# Substitutions in a minibinder against a Clostridiaceae TetR protein

The target was the transcriptional regulator TetR C-terminal Firmicutes type domain-containing protein from Clostridiaceae.

Target sequence: MNQILSNKELHNYENLCLYFAYFREHKKLINNLINSNLTNLLLERCSEFFHSLFSGMVCNKSYPREIEKYVIEYIAGGYYKVLIEWAKNGMKESDNEMAKIIYSLIV

Starting binder sequence: MSELLEKIAEKLEKAEKNLKKFKFGEFPAILTLSIFSALFEELKKLKSGQKPKYGVPPEQVKSIFADILRDVFGLSEEEVEEVLDELFRFVREE

Folding the sequences together gives this model.
Amino acid sequence: MNQILSNKELHNYENLCLYFAYFREHKKLINNLINSNLTNLLLERCSEFFHSLFSGMVCNKSYPREIEKYVIEYIAGGYYKVLIEWAKNGMKESDNEMAKIIYSLIV
Amino acid sequence: MSELLEKIAEKLEKAEKNLKKFKFGEFPAILTLSIFSALFEELKKLKSGQKPKYGVPPEQVKSIFADILRDVFGLSEEEVEEVLDELFRFVREE
Repeated sequence: MNQILSNKELHNYENLCLYFAYFREHKKLINNLINSNLTNLLLERCSEFFHSLFSGMVCNKSYPREIEKYVIEYIAGGYYKVLIEWAKNGMKESDNEMAKIIYSLIV
Repeated sequence: MSELLEKIAEKLEKAEKNLKKFKFGEFPAILTLSIFSALFEELKKLKSGQKPKYGVPPEQVKSIFADILRDVFGLSEEEVEEVLDELFRFVREE
């Protein structure tokens, strides 16, 4: 696991801006996934990625093993679902506005 | 075509190795490559007669595959067609 990835990497305004900027740049891809009913694939990959990176420590906290997976799913689900709703609504909010929303939710 | 498909498989393997080394800022590109890998497995299931996991029509899978091949792998339209023709041929033989 990459130990550089920490709560600072996840709760980082610049990284959140890059997250939304990437999908704006690749709008055709994300819209194609939505129109093909493949957003659950995106969710599965997001969950798998977060589990790969945060095993043992999530948001600067150590959770019991039996709880950790649900915390990771919560965070991955938030990243996934906010992205999908933004894309469905035509990406009207700026990347910065979207990053602020997620940034304000992570404690 | 086997040669081009092998190049793509090598790029996917390299990208997945780099996943564990990536800074979080590169996370969306890694997700995109992971989606490509999953769709590649979907097509292999169709070729082998296994039930596809997502049940998406092959034409829609082809469209998403083309977007990733073009945007992420940097393939020309001719290269994209070549890869898709080979993969689509596998699906039709099922």

All structures and substitution effects described here were computed, and none was measured in the laboratory.

## Round 1: proline in place of Leu19, leucine in place of Ala38

These binder substitutions left predicted binding about level with the starting design, which remained the reference, or best design so far. In helix 1, Leu19 had rested on target Phe49, whereas proline only grazed that region. In helix 2, leucine met the same target residues as alanine, Leu41 and Arg45, so its extra bulk found no new partner.

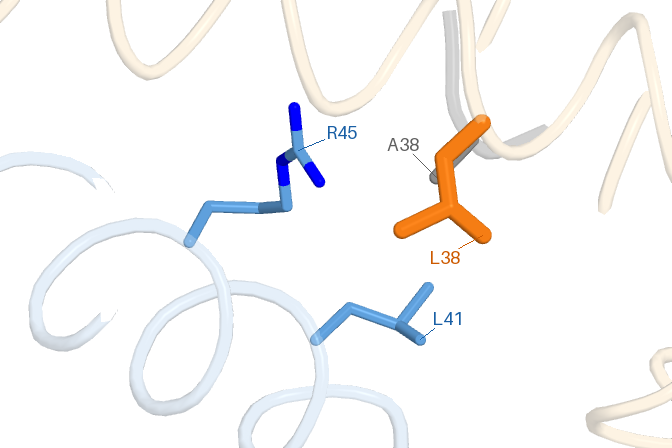
Leucine in place of binder Ala38 near target Leu41 and Arg45, with the old side chain gray, the new one orange and target residues blue. Throughout, dashed lines are the polar contacts of just the one model drawn; some don't hold up in repeat predictions, and the text doesn't count them.

## Round 2: glutamine in place of Phe22, leucine in place of Ser34, valine in place of Ile35

The variant performed much like the reference in silico and was not kept. In helix 2, Leu34 added target Phe49 to its contact with Arg45, while the shorter Val35 kept target Leu41 and Leu42 but lost Leu33. Loop residue 22 stayed marginal. Elsewhere, binder Phe24 gained a backbone hydrogen bond to target Glu9, and binder Asp67 lost its salt bridge to target Lys28. Gains and losses may have cancelled.

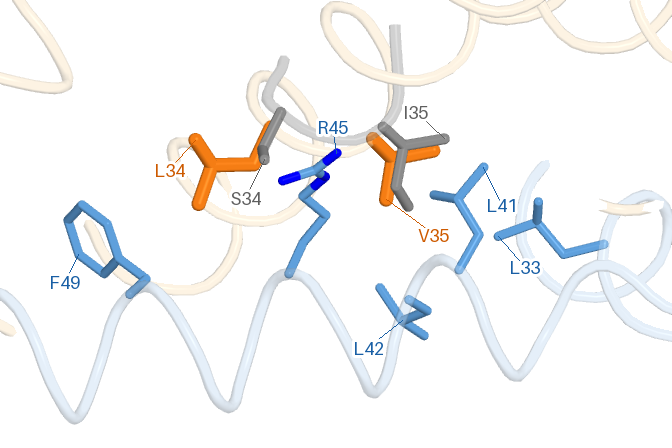
Valine in place of Ile35 and leucine in place of Ser34, with target Leu33, Leu41, Leu42, Arg45 and Phe49.

## Round 3: isoleucine in place of Pro28, methionine in place of Ala29, serine in place of Asp67

Predicted binding was weaker, and the variant could not be placed reliably on the target. Binder Pro28 had nestled against target Tyr19, Tyr22 and Phe23, with Ala29 also against Tyr22. In helix 3, Asp67 had engaged target Lys28 and Asn32. Branched isoleucine may have suited the aromatic cluster less well than proline's compact ring, although its effect was not isolated.

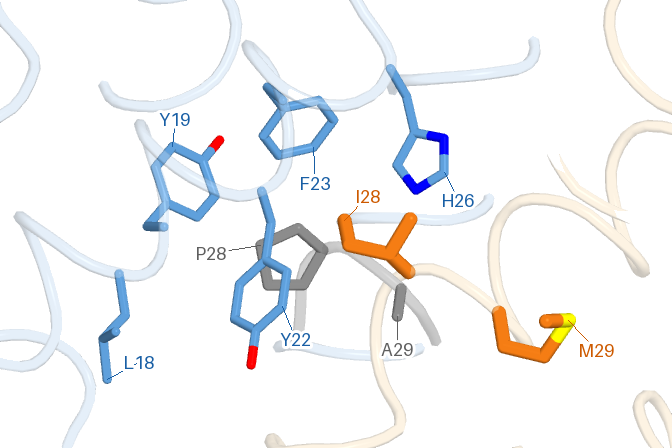
Isoleucine in place of Pro28 and methionine in place of Ala29, with target Tyr19, Tyr22 and Phe23.

## Round 4: arginine in place of Ala29, valine in place of Gly55, asparagine in place of Asp67

This combination outperformed the reference in silico and replaced it. Neutral Asn67 gave up the salt bridge to target Lys28 but still lay against that residue, kept the hydrogen bond to target Asn32 and reached target Leu29. Arg29 contacted target Tyr22 as alanine had, and loop residue 55 had no stable partner before or after. The salt bridge appeared dispensable, but the contacts did not clearly explain the gain.

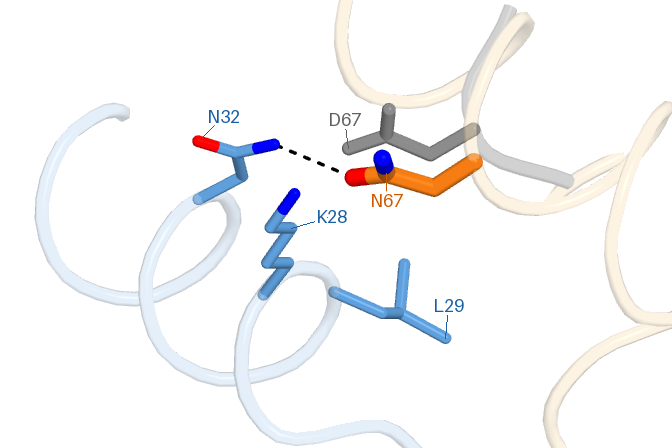
Asparagine in place of Asp67, with target Lys28, Leu29 and Asn32.

## Round 5: leucine in place of Ser34, aspartate in place of Ala38, lysine in place of Gln60

Together these were predicted to boost binding, and all were carried forward. Asp38 stayed against target Leu41 and formed a salt bridge with target Arg45, as did binder Glu16. Leu34 and the loop residue Lys60 still touched target Arg45 and Ser36, respectively, but lost their predecessors' hydrogen bonds. Binder Phe27 also reached target Tyr79. Since Leu34 had been part of an even result in round 2, charge pairing with Arg45 was a plausible source of the gain.

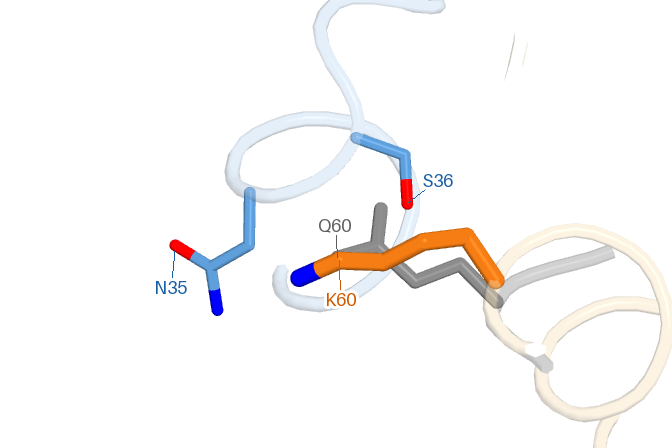
Lysine in place of Gln60, with target Asn35 and Ser36.

## Round 6: serine in place of Lys20, tryptophan in place of Ile68

Predicted binding was stronger, making this variant the reference. In helix 3, Ile68 had touched only target Leu29, whereas the broad indole ring also covered Asn32 and Leu33. In helix 1, Ser20 exchanged lysine's packing against target Ser52 for a backbone hydrogen bond. Binder Thr32 settled against target Tyr22 and Phe23, and binder Asp71 hydrogen-bonded to target His26. The wider coverage probably outweighed contacts lost at binder Lys60, Ser63 and Ile64.

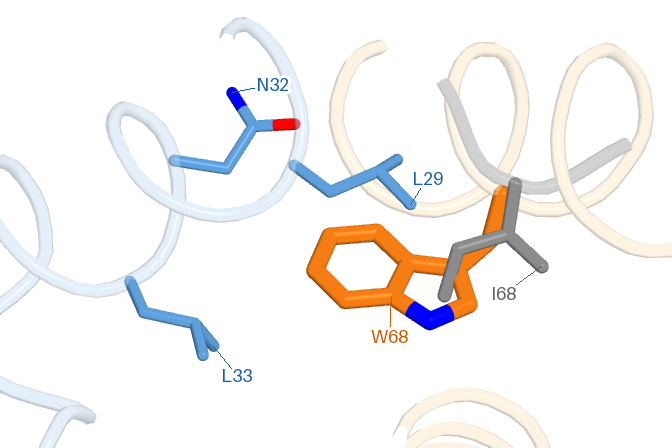
Tryptophan in place of Ile68, with target Leu29, Asn32 and Leu33.

## Round 7: tyrosine in place of Phe27, leucine in place of Ile30, threonine in place of Ile35

The variant underperformed badly in silico, with no dependable binding mode. All these positions lay in helix 2. Phe27 had sat among target Tyr19, Cys46, Phe49, Phe50 and Tyr79, Ile30 against Phe49, and Ile35 against Leu33, Leu41 and Leu42. Tyrosine and threonine each brought a hydroxyl to a largely nonpolar surface, where shedding water would likely be costly.

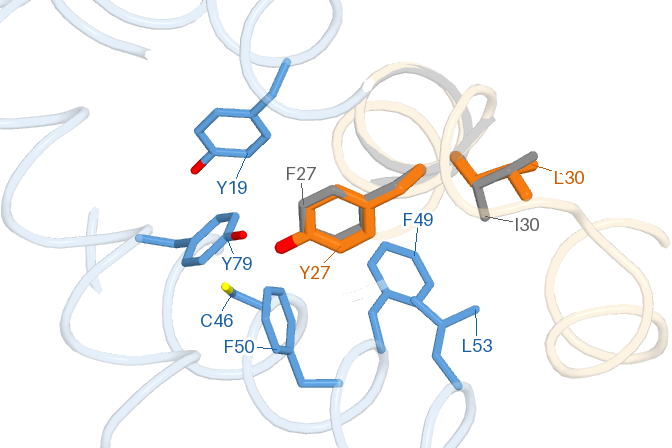
Tyrosine in place of Phe27 and leucine in place of Ile30, with target Tyr19, Cys46, Phe49, Phe50 and Tyr79.

## Round 8: glutamine in place of Leu31, methionine in place of Leu34, glutamate in place of Leu39

These substitutions were predicted to diminish binding sharply, and the modelled placement became uncertain. Leu31, in helix 2, had filled the space between target Phe23, Leu42, Arg45 and Cys46. Leu34 had leaned on target Arg45, and Leu39 on target Leu41. An amide at position 31 and a charge at 39 probably made poor replacements for that hydrophobic packing.

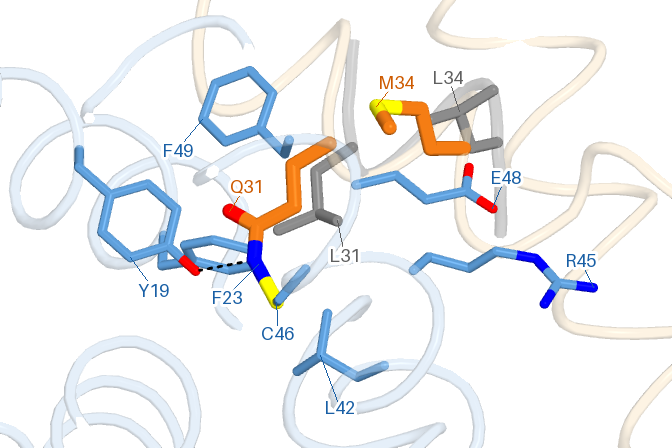
Glutamine in place of Leu31 and methionine in place of Leu34, with target Phe23, Leu42, Arg45 and Cys46.

## Round 9: valine in place of Ala15, methionine in place of Phe27, aspartate in place of Pro57

Relative to the reference, predicted binding was weaker. Met27 kept phenylalanine's aromatic partners but lost target Cys46, perhaps because a slender, flexible chain filled the pocket less well. Asp57 lost proline's faint loop contact with target Ser36, and residue 15 remained outside the interface. Binder Leu31 gained target Phe49, while binder Thr32 lost target Leu29.

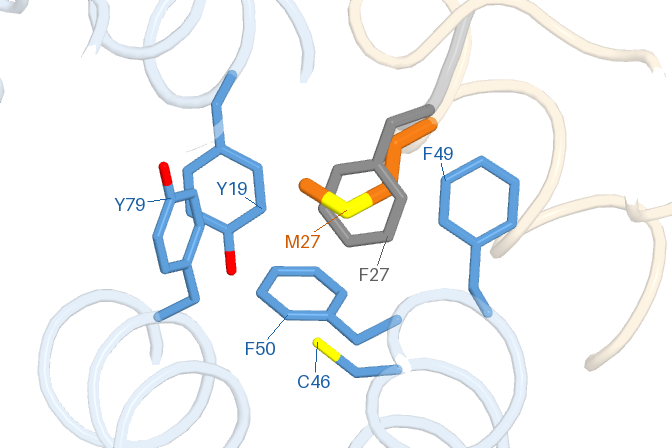
Methionine in place of Phe27, with target Tyr19, Cys46, Phe49, Phe50 and Tyr79.

## Round 10: tryptophan in place of Phe27, phenylalanine in place of Ile35, serine in place of Lys60

Predicted binding was far weaker, and no trustworthy complex emerged. Larger rings at positions 27 and 35 may have overfilled the target's aromatic pocket and its leucine patch. Serine also replaced a lysine that had hydrogen-bonded to the backbone of target Asn35.

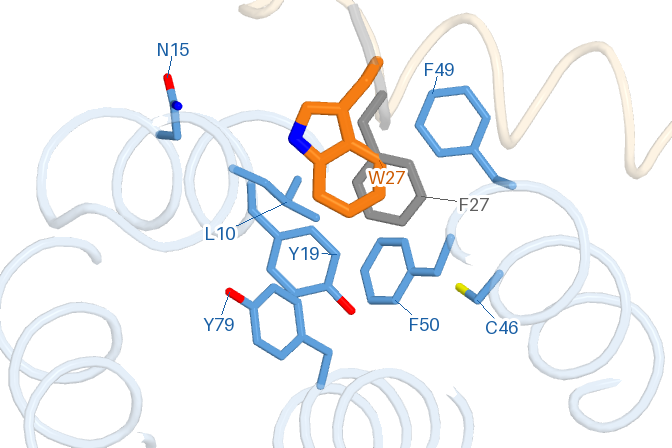
Tryptophan in place of Phe27, with target Tyr19, Cys46, Phe49, Phe50 and Tyr79.

## Round 11: arginine in place of Val55, isoleucine in place of Pro57

This pair underperformed the reference by a wide margin in silico. Both original loop residues had only brushed target Ser36, with Val55 also near target Leu38, and neither replacement held a contact. Binder Thr32, Lys60 and Asn67 lost interactions with target Leu29, Asn35 and Lys28, respectively. The direct contacts hardly explained so large a loss, though removing proline may have loosened the loop.

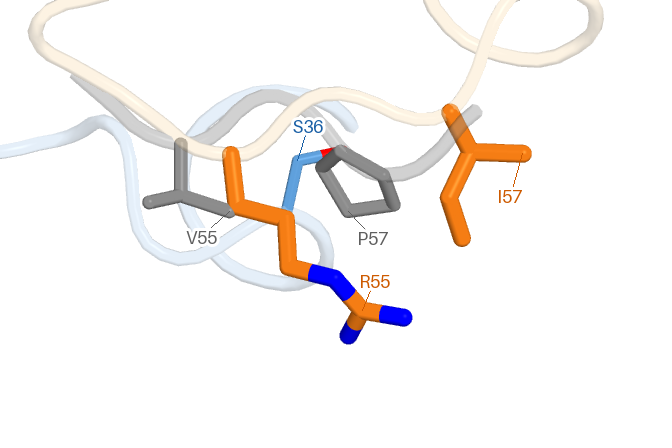
Arginine in place of Val55 and isoleucine in place of Pro57, with target Ser36.

## Round 12: tyrosine in place of Leu19, valine in place of Asp38, methionine in place of Trp68

A steep drop in binding was predicted. Val38 lost the salt bridge to target Arg45 and the contact with target Leu41. Met68 reached only target Leu29, and neighboring binder Asn67 lost its hold on target Lys28 and Asn32. Tyr19 gained a hydrogen bond to target Ser52 but left Glu48. Undoing features acquired in rounds 5 and 6 probably contributed, though their shares could not be separated.

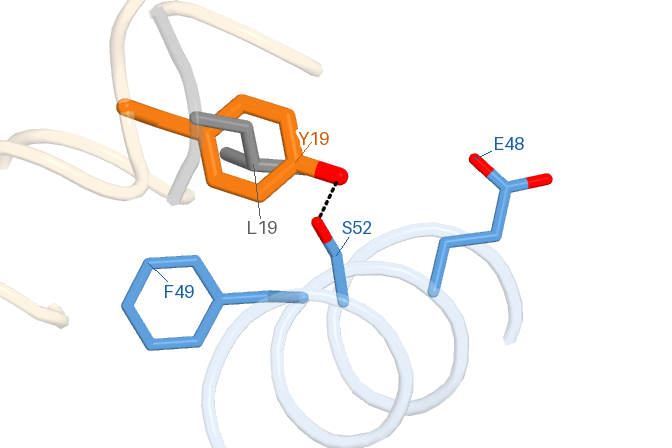
Tyrosine in place of Leu19, with target Glu48, Phe49 and Ser52.

## Round 13: methionine in place of Ser20, aspartate in place of Leu31, glutamine in place of Leu34

In silico, the variant fell far short of the reference and had no reliable docking position. Ser20 had made a backbone hydrogen bond to target Ser52, and Leu34 had lain along target Arg45. Although Arg45 also bordered position 31, aspartate there would have faced Phe23, Leu42 and Cys46, probably a poor environment for a charge.

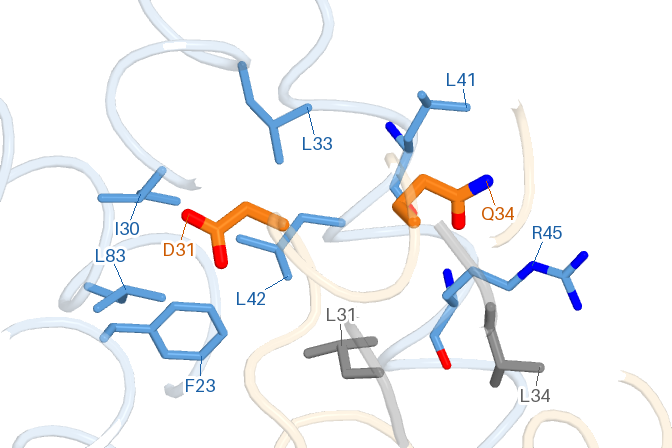
Aspartate in place of Leu31 and glutamine in place of Leu34, laid onto the earlier design's pose, with target Phe23, Leu41, Leu42 and Arg45.

## Round 14: valine in place of Phe27, glutamate in place of Leu31

The pair was predicted to diminish binding greatly, leaving the arrangement of the complex in doubt. Valine was probably too short to span the pocket between target Tyr19 and Phe50, while glutamate again put a charge where leucine had met target Phe23 and Leu42.

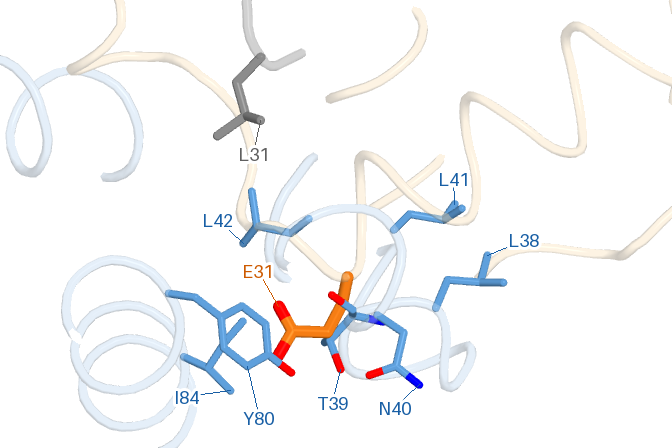
Glutamate in place of Leu31, laid onto the earlier design's pose, with target Leu38, Leu41, Leu42 and Tyr80.

## Round 15: valine in place of Ile35, leucine in place of Val56

The variant outperformed the reference in silico, and both substitutions were adopted. Val35 kept target Leu33, Leu41 and Leu42 and added Arg45, while binder Trp68 gained a hydrogen bond to target Asn32. In the loop, Leu56 touched target Leu38 more lightly than valine had. The binder may have seated slightly differently, but valine alone could not be credited, having also featured in the even result of round 2.

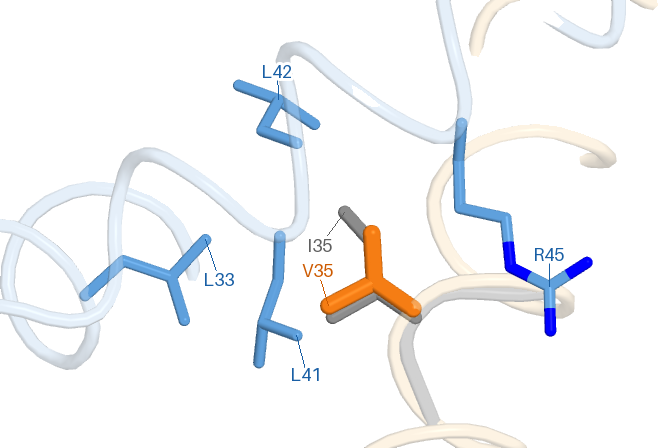
Valine in place of Ile35, with target Leu33, Leu41, Leu42 and Arg45.

## Round 16: phenylalanine in place of Leu31, histidine in place of Asn67

Predicted binding became much weaker, and the binder's position was unresolved. Phenylalanine was hydrophobic but perhaps too bulky for the space between target Phe23, Leu42, Arg45 and Cys46, suggesting that shape mattered there as well as polarity. Histidine may also have disturbed the hydrogen bond that Asn67 had made to target Asn32.

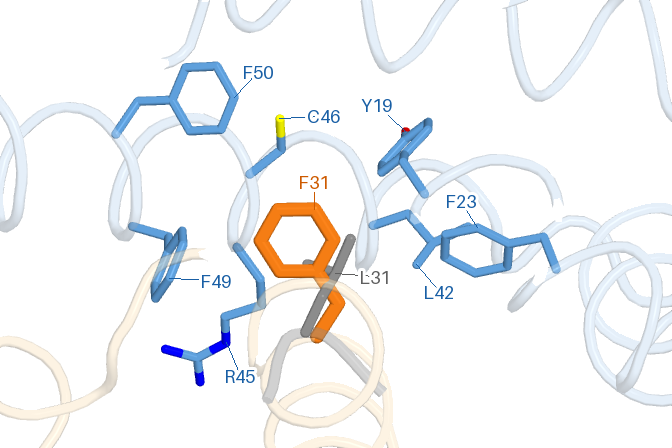
Phenylalanine in place of Leu31, with target Phe23, Leu42, Arg45 and Cys46.

## Round 17: tyrosine in place of Phe27, alanine in place of Asp71

This variant underperformed the reference in silico. Tyr27 kept phenylalanine's partners, but nearby binder Phe24 lost target Leu53 and Phe54, and binder Ile30 lost target Phe49, as though the hydroxyl had shifted helix 2. In helix 3, Ala71 still touched target His26 and Leu29 but lacked aspartate's hydrogen bond to the histidine. Either change could have outweighed a new contact between binder Tyr54 and target Asn40.

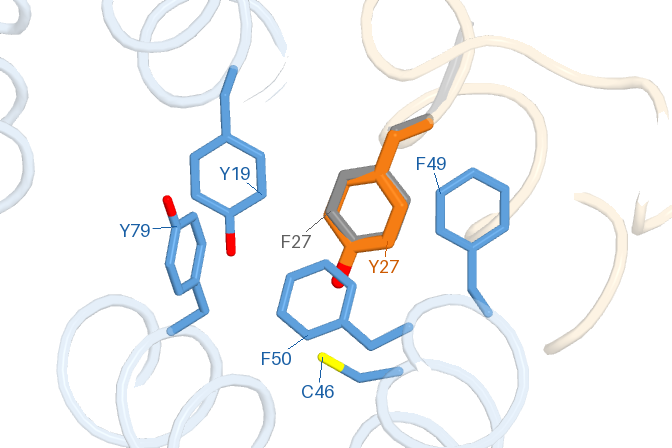
Tyrosine in place of Phe27, with target Tyr19, Cys46, Phe49, Phe50 and Tyr79.

## Round 18: serine in place of Phe22, methionine in place of Leu39, phenylalanine in place of Tyr54

Predicted binding was essentially unchanged, and the reference stood. In the loops, Ser22 still met target Phe49, and Phe54 stayed against target Leu38 and Leu41 without tyrosine's hydrogen bond to Glu44. Met39 only skimmed those leucines. That hydrogen bond and the ring at position 22 therefore seemed to contribute little.

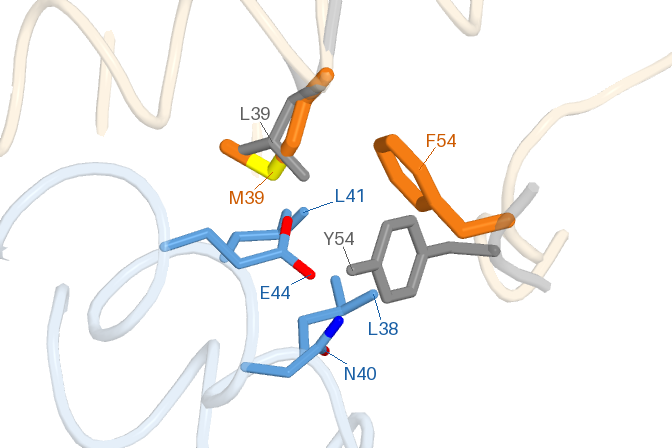
Phenylalanine in place of Tyr54 and methionine in place of Leu39, with target Leu38, Asn40, Leu41 and Glu44.

## Round 19: leucine in place of Phe27, isoleucine in place of Val35

The variant roughly matched the reference in silico and was not adopted. Leu27 kept target Tyr19, Phe49 and Phe50 and traded Cys46 for Tyr79, suggesting that an aromatic ring was not essential. Ile35 kept the target's leucine patch but lost Arg45. Binder Leu31 lost target Phe23, and binder Trp68 lost its hydrogen bond to target Asn32, with little net effect.

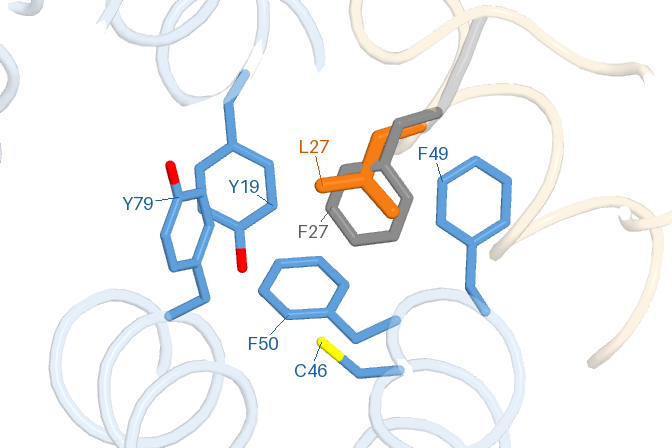
Leucine in place of Phe27, with target Tyr19, Cys46, Phe49, Phe50 and Tyr79.

## The best design and the target's preferences

The round 15 design was the best overall, with a confidently modelled interface and far stronger predicted binding than the start. It carried the substitutions from rounds 4, 5, 6 and 15.

Final binder sequence: MSELLEKIAEKLEKAEKNLSKFKFGEFPRILTLLVFSDLFEELKKLKSGQKPKYVLPPEKVKSIFANWLRDVFGLSEEEVEEVLDELFRFVREE

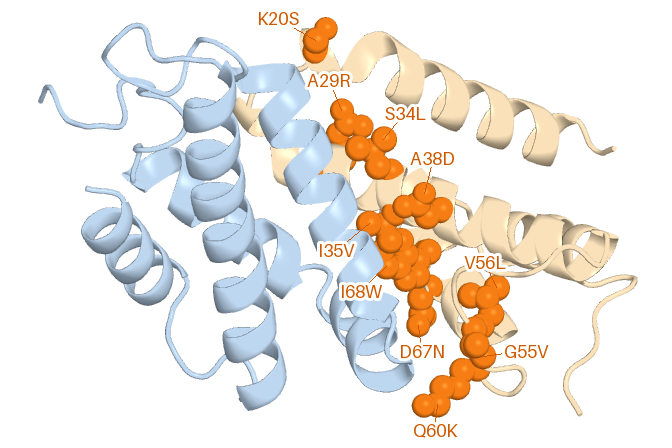
The final complex, with the target pale blue, the binder pale orange and side chains that differ from the start as orange spheres.

Because substitutions always came in groups, preferences at single positions remained inferences. The predictions favored a closely fitted, nonpolar face on binder helix 2: phenylalanine or leucine at 27 for the target's aromatic pocket, leucine at 31 beside target Phe23 and Leu42, and valine or isoleucine at 35 for the leucine patch. Binder Pro28 sat among target aromatics, and binder Phe24, never varied, made extensive contacts around target Phe49 and Phe50.

Around this core, the predictions favored aspartate at binder position 38 to pair with target Arg45, tryptophan at 68 over target Leu29 and Leu33, and hydrogen-bonding side chains at 67 and 71 for target Asn32 and His26. They disfavored polar, charged or bulkier residues at binder positions 31 and 35, a hydroxyl or a poorly fitting side chain at 27, and replacement of Pro57 in the loop.